Researcher: The site on this DUF1667 domain-containing protein from Clostridia combines a strand's backbone, hydrophobic side chains and scattered charges. How does a minibinder satisfy all three?

Target: MNTICINCPMGCPLEITEEDGKIVVRGYTCKRGLEYGVSEYTAPVRTVTTLVRTSDGRVVPVKTSVPVPKNRMFDVLERMRGIVVPADCEIGYIAEHDTLGLGADIVVTGRPAPVQ

Starting binder: RKFPEKLSAEEAKELIKKLMKKIKSYEPFYFPPASIYVDKERGIVGLLAISKKTGEKIDIFFDLDFSPEAVDLLLDNQIEEIFQ

Structure prediction before any mutation:
Amino acid sequence: MNTICINCPMGCPLEITEEDGKIVVRGYTCKRGLEYGVSEYTAPVRTVTTLVRTSDGRVVPVKTSVPVPKNRMFDVLERMRGIVVPADCEIGYIAEHDTLGLGADIVVTGRPAPVQ
Amino acid sequence: RKFPEKLSAEEAKELIKKLMKKIKSYEPFYFPPASIYVDKERGIVGLLAISKKTGEKIDIFFDLDFSPEAVDLLLDNQIEEIFQ
Repeated sequence: MNTICINCPMGCPLEITEEDGKIVVRGYTCKRGLEYGVSEYTAPVRTVTTLVRTSDGRVVPVKTSVPVPKNRMFDVLERMRGIVVPADCEIGYIAEHDTLGLGADIVVTGRPAPVQ
Repeated sequence: RKFPEKLSAEEAKELIKKLMKKIKSYEPFYFPPASIYVDKERGIVGLLAISKKTGEKIDIFFDLDFSPEAVDLLLDNQIEEIFQ
């Protein structure tokens, strides 16, 4: 597994392998890079956010209310892309409850802006 | 699904550079240099952000059929409001 350490500004490229039943992280320059590599290998989760359309053709941002499994993030994105929210919805509007049965709501987080 | 305007690889690279330059100054978040990618089949730009406050990992997705100006405007608004 290869990834980039995101716990510091250096952005160290990491190689993460399982060797003899143990997680080995290479390429880190600090303890935070090691900890990131182990976490990303074992239980990666992500908050997903994107822009969805309003009923009047503008856009608003939405996010998942809690992190979802990383391996489900594109499924969640596809669900978000199919959503149209009311043009007069307020911040905090729940566009979809319990999306994909993951225990996460899709929540409006900003005010409408034009697509242009 | 077809997008009204799809970016060429070169246009996508320029959008990524513009987004990277703009988001480097967002104080509540850290954006590592290698966190941006283009998925042409889905028609999106993906960007990974990390909350400096909580360490939460956020995947931010933008549709490539939005204008660069709309993306810039919503990036400022979205990041500021989502993670306050």

Modeller: The starting binder pairs its third strand with target Thr47 and Thr49, while its second helix lies near target Leu51. All structures and binding effects here are computed estimates, untested by experiment. Each step edits the parent, the best binder so far.

Researcher: What does Lys57Arg + Asp59Leu + Ile82Val do?

Modeller: It is predicted to bind worse, with no reliable pose. In the parent's third strand, Lys57 lies against target Ile6, Tyr36 and Arg46, and Asp59 forms a salt bridge with that arginine. Helical Ile82 only grazes the target. The edits can't be separated.

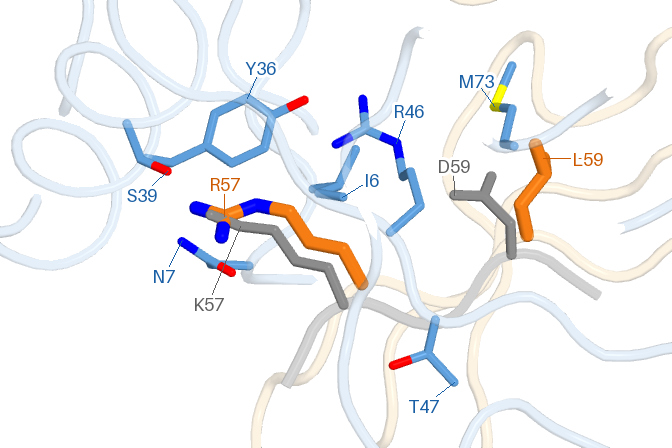
Lys57Arg and Asp59Leu near target Tyr36, Arg46 and Met73, with old side chains gray, new ones orange and target residues blue. In every panel, a dashed line is a polar contact in that particular model; only those that persist from model to model count as bonds in the text.

Researcher: And Ile58Met + Ile60Glu?

Modeller: This comes out far behind in the prediction, without a dependable pose. These strand isoleucines rest on target Thr47 and Thr49. Both edits remove strand-favoring branched side chains, and glutamate may be costly to bury.

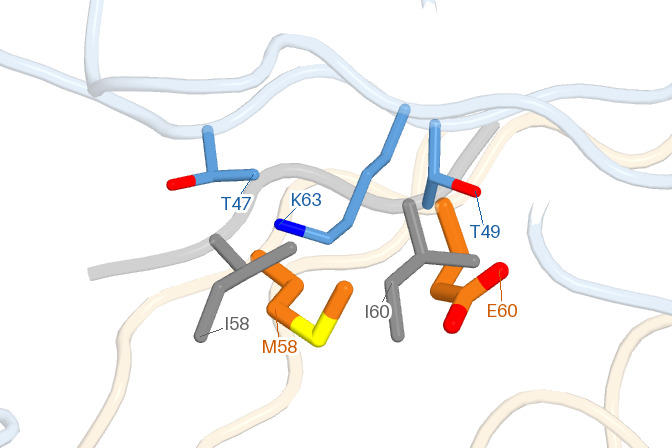
Ile58Met and Ile60Glu beside target Thr47, Thr49 and Lys63.

Researcher: What about Ile58Thr + Leu74Met?

Modeller: The pair is predicted to be tolerated, without gain, so the parent stays. Threonine, also branched, keeps target Thr47 and reaches Thr49. In the second helix, methionine holds target Leu51 but loses Val59 and Ala113.

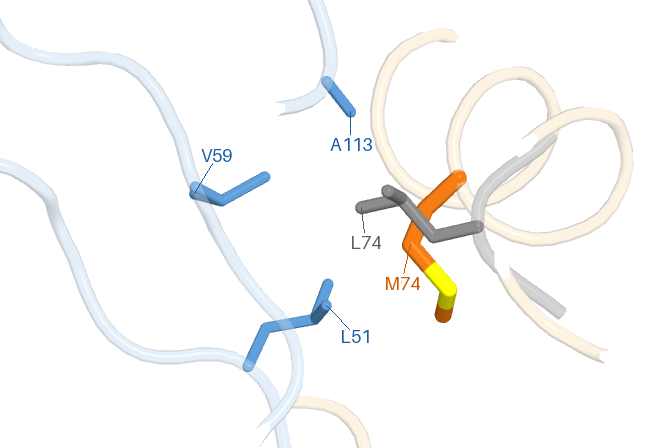
Leu74Met near target Leu51, Val59 and Ala113.

Researcher: Leu48Ile + Asp59Leu + Glu81Asp?

Modeller: These are predicted to weaken binding, and the pose moves. Second-strand position 48 leaves target Ile6, and Leu59 keeps its backbone pairing but loses target Arg46. Helical Asp81 gains a salt bridge to target Lys63, apparently too little compensation.

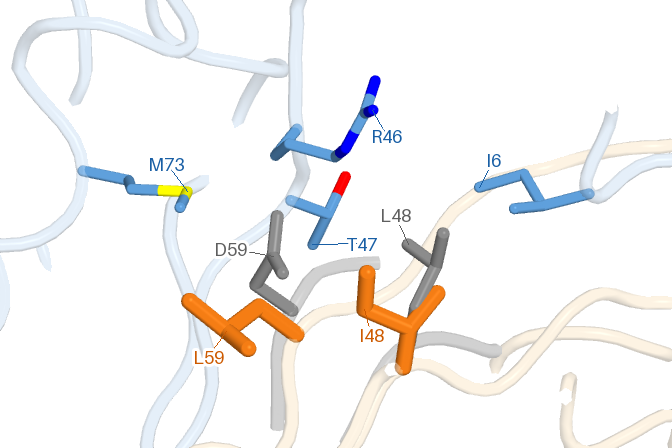
Asp59Leu and Leu48Ile near target Ile6, Arg46 and Met73.

Researcher: Ile50Tyr + Asp59Trp + Gln78Leu?

Modeller: The prediction is about level. Second-strand Tyr50 adds target Asn7 to its Ile6 contact, and Trp59 lies against target Arg46 and Met73 without a salt bridge. Helical Leu78 loses the hydrogen bond to target Thr49. Gains may offset losses.

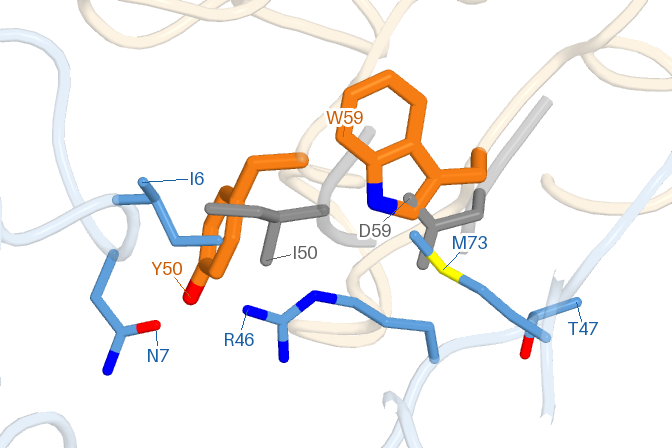
Asp59Trp and Ile50Tyr near target Ile6, Asn7, Arg46 and Met73.

Researcher: How does Arg42Gln + Lys57Met + Ile60Lys fare?

Modeller: It is predicted to be very damaging, and no trustworthy pose emerges. The parent's loop residue Arg42 touches target Phe74 and hydrogen-bonds to Arg81 through backbone. Position 57 loses its charge and position 60 again gains one, which is suspect but not isolated.

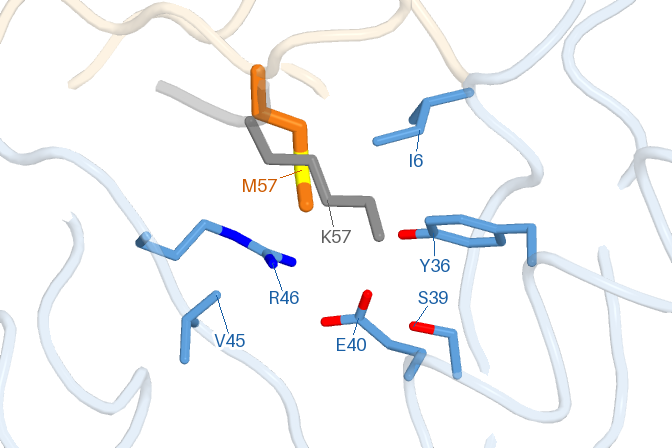
Lys57Met, overlaid on the parent's pose, near target Tyr36, Glu40 and Arg46.

Researcher: Asp59Lys alone?

Modeller: It is predicted to be tolerated, with no advantage. Lysine loses target Arg46 but keeps Met73 and the backbone bonds to Thr47 and Thr49. Even charge reversal passes, so that salt bridge seems dispensable.

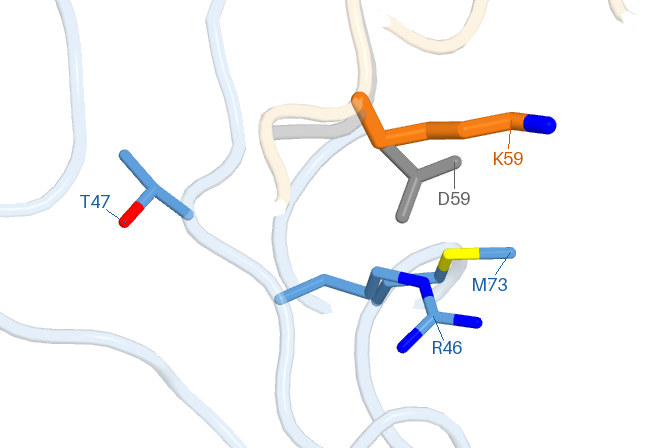
Asp59Lys beside target Arg46, Thr47 and Met73.

Researcher: Tyr37Ile + Ile44Met + Phe66Trp?

Modeller: The variant is predicted to bind worse. First-strand position 37 remains marginal, while second-strand Met44 adds target Arg81 to its Leu77 contact. In a loop, Trp66 keeps target Leu51 but loses Arg53 and Val59. That lost packing may matter, as may altered strands within the binder.

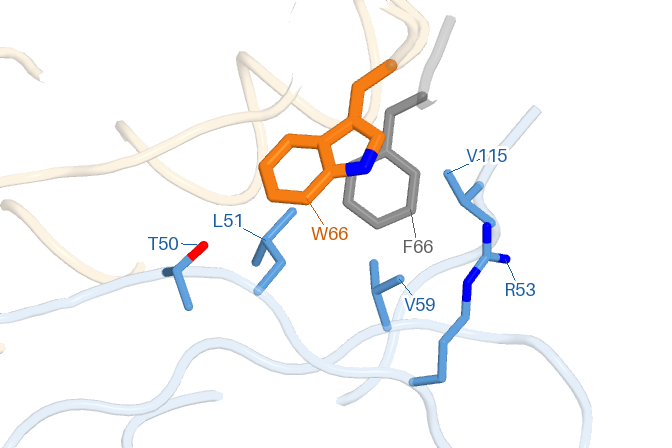
Phe66Trp near target Leu51, Arg53 and Val59.

Researcher: Leu7Lys?

Modeller: It comes out ahead in the prediction and becomes the parent. Neither side chain at this first-helix position steadily touches the target. The pose shifts and binder Phe66 leaves target Arg53, but the contacts don't explain the gain.

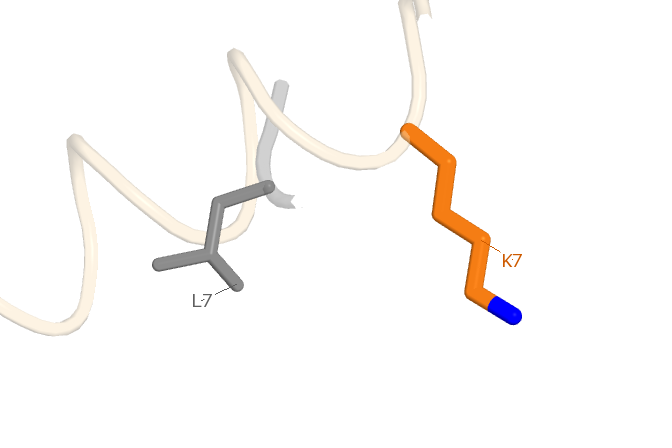
Leu7Lys, with the old binder overlaid on the new pose and no target residue close enough to draw.

Researcher: Phe61Val?

Modeller: Predicted binding is essentially unchanged, so Phe61 stays. On the pairing strand, valine keeps the backbone bonds and target Leu77 but loses Val48 and Phe74. The pose adjusts, and new packing, including binder Phe62 on target Leu51, may compensate.

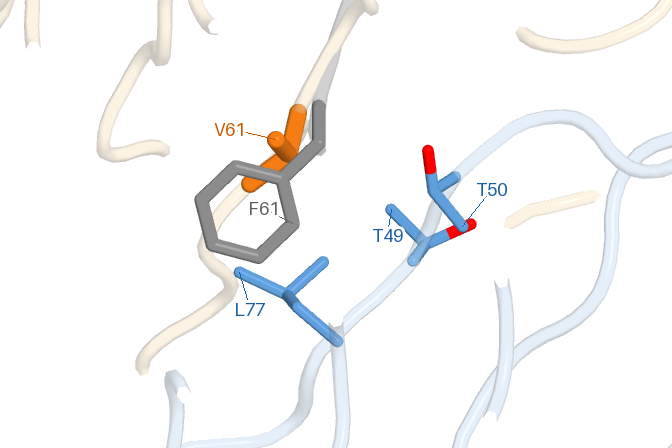
Phe61Val on the new pose, with the old binder overlaid, near target Thr49, Thr50 and Leu77.

Researcher: Glu27Pro + Phe66Trp?

Modeller: This is predicted to bind far better, and both edits carry forward. Trp66 rests on target Leu51, as phenylalanine did. Binder Ser67 now hydrogen-bonds with target Gln116, and Glu69 meets target Val115. Pro27 makes no steady contact but might stiffen its loop. Trp66 also appeared in a losing combination, so neither edit earns sole credit.

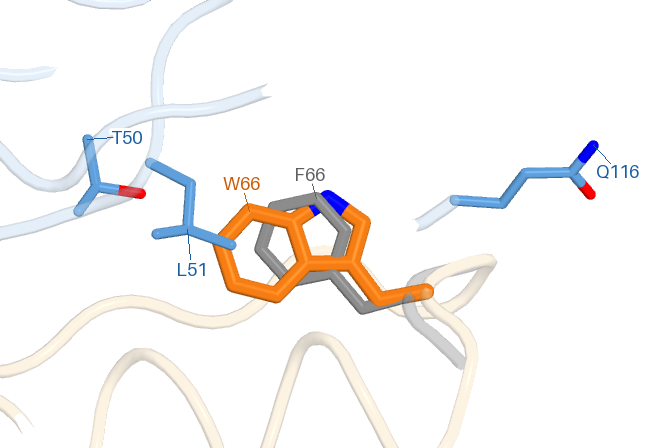
Phe66Trp on the new pose, with the old binder overlaid, near target Thr50, Leu51 and Gln116.

Researcher: Lys57Ser + Asp63Ile?

Modeller: Together they are predicted to weaken binding greatly. Serine keeps the backbone pairing but cannot replace lysine's packing on target Tyr36 or its salt bridge, in this parent, to Glu40. Strand residue Ile63 still touches target Arg81 but offers no opposite charge. The bonds to target Gln116 also disappear.

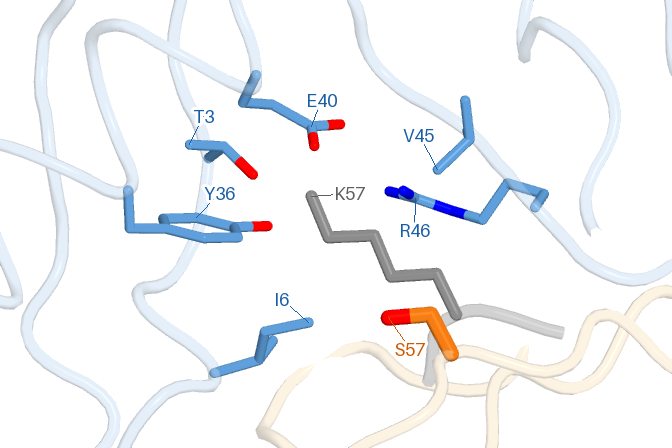
Lys57Ser near target Tyr36, Glu40 and Arg46.

Researcher: Phe61Tyr + Glu69Gln?

Modeller: They fall behind in the prediction. Tyrosine keeps target Val48, Phe74 and Leu77 but loses Met73; its hydroxyl may suit this greasy patch poorly. Helical Gln69 leaves target Val115, and the bonds to Gln116 go too, so either edit could be responsible.

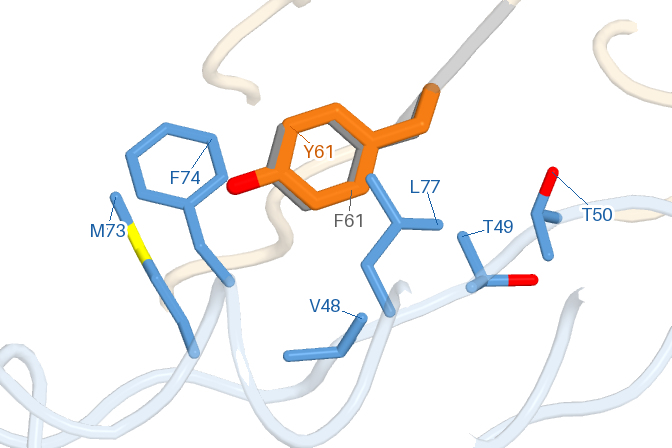
Phe61Tyr among target Val48, Met73, Phe74 and Leu77.

Researcher: Glu69Lys + Asn77Leu?

Modeller: The pair is predicted to be severely damaging. In the second helix, Asn77 touches target Pro61 and hydrogen-bonds to Thr109, which leucine's side chain cannot do. Lys69 leaves target Val115, and the bonds to Gln116 again vanish.

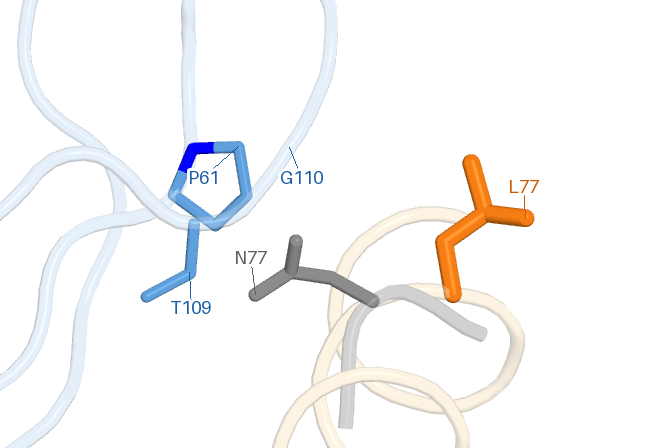
Asn77Leu near target Pro61, Thr109 and Gly110.

Researcher: Glu14Lys + Lys18Arg + Pro28Lys?

Modeller: The trio is predicted to be advantageous and forms the new parent. These first-helix and loop positions make no steady target contact. Elsewhere, binder Asn77 and Gln78 engage target Thr109 more closely, while Glu69 leaves target Val115. Any benefit is presumably indirect, perhaps through added positive charge.

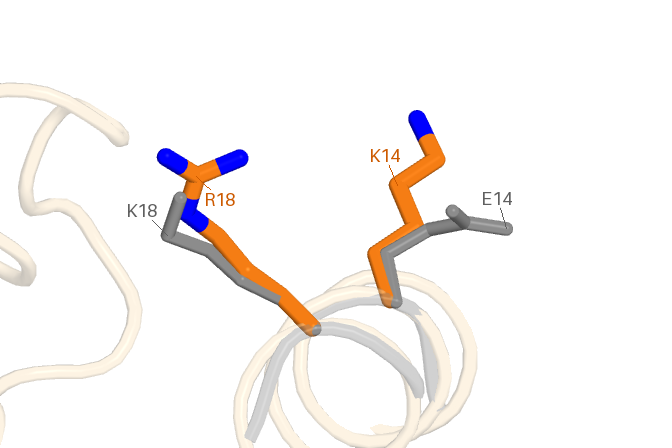
Glu14Lys and Lys18Arg, with the old binder overlaid on the new pose and no target residue close enough to draw.

Researcher: Leu48Tyr + Asn77His + Phe83Gln?

Modeller: This is predicted to bind worse. Tyr48 gains packing on target Arg46, and His77 preserves the hydrogen bonds to target Thr109. Near the helix end, Gln83 gives up phenylalanine's packing on target Thr47 and Lys63, a plausible cause.

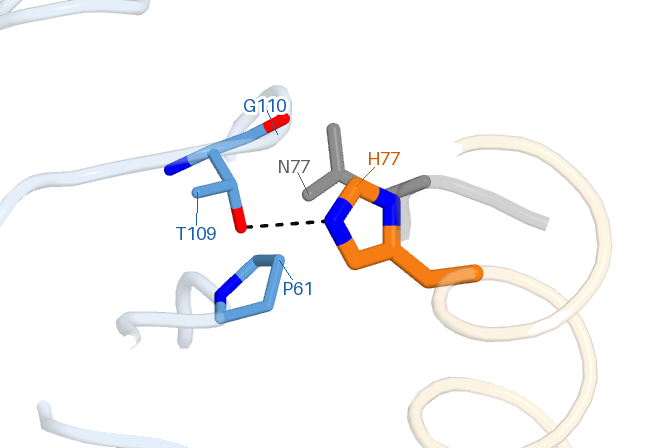
Asn77His near target Pro61, Thr109 and Gly110.

Researcher: Glu56Leu + Asp63Asn?

Modeller: They are predicted to be tolerated, and the parent stands. These third-strand edits remove a hydrogen bond to target Thr47 and the salt bridge to Arg81. Neither looks essential, which suggests Lys57Ser or isoleucine itself drove the loss when Asp63 changed earlier.

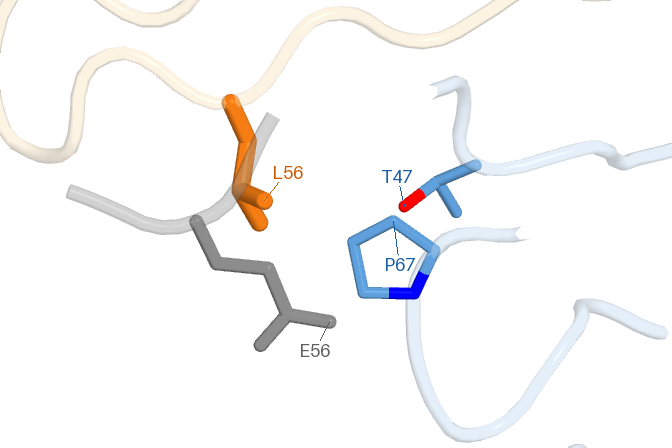
Glu56Leu near target Thr47 and Pro67.

Researcher: Leu74Gln + Ile82Phe?

Modeller: These are predicted to weaken binding. Gln74 keeps target Thr50 and Leu51 and bonds to Thr49's backbone, but puts a polar group in a hydrophobic contact. Phe82 loses isoleucine's packing on target Lys63 and Thr109, and the bonds to Gln116 disappear.

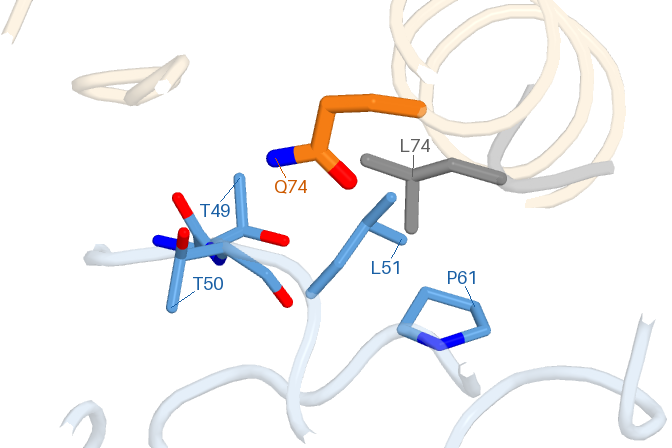
Leu74Gln near target Thr49, Thr50 and Leu51.

Researcher: Which design is best overall?

Modeller: The one carrying Leu7Lys + Glu14Lys + Lys18Arg + Glu27Pro + Pro28Lys + Phe66Trp. It is predicted to bind far better than the start, with a confidently modelled interface.

Final binder: RKFPEKKSAEEAKKLIKRLMKKIKSYPKFYFPPASIYVDKERGIVGLLAISKKTGEKIDIFFDLDWSPEAVDLLLDNQIEEIFQ

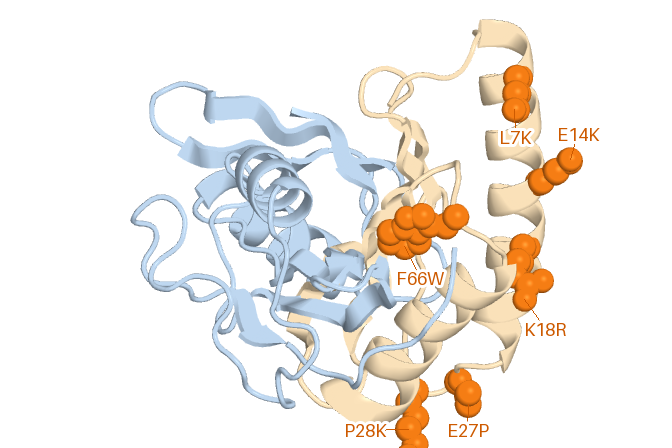
The final complex, with the target pale blue, the binder pale orange and side chains that differ from the start as orange spheres.

Researcher: What does this target want from a binder?

Modeller: The predictions favor a strand paired with target Thr47 and Thr49, with branched, uncharged side chains at binder positions 58 and 60. They favor Lys57 beside target Tyr36 and Glu40, a nonpolar residue at 61 against target Leu77, and hydrophobic residues at 66 and 74 over target Leu51. Binder Ser67 bonds to target Gln116, position 77 suits a hydrogen-bonding side chain facing target Thr109, and Ile82 and Phe83 cover target Lys63.

The salt bridges from binder Asp59 and Asp63 appear optional, and positions away from the interface can matter. The predictions argue against charging binder position 60, replacing Lys57, removing hydrogen bonding at 77 or making 74 and 83 polar, though each warning rests on combined edits.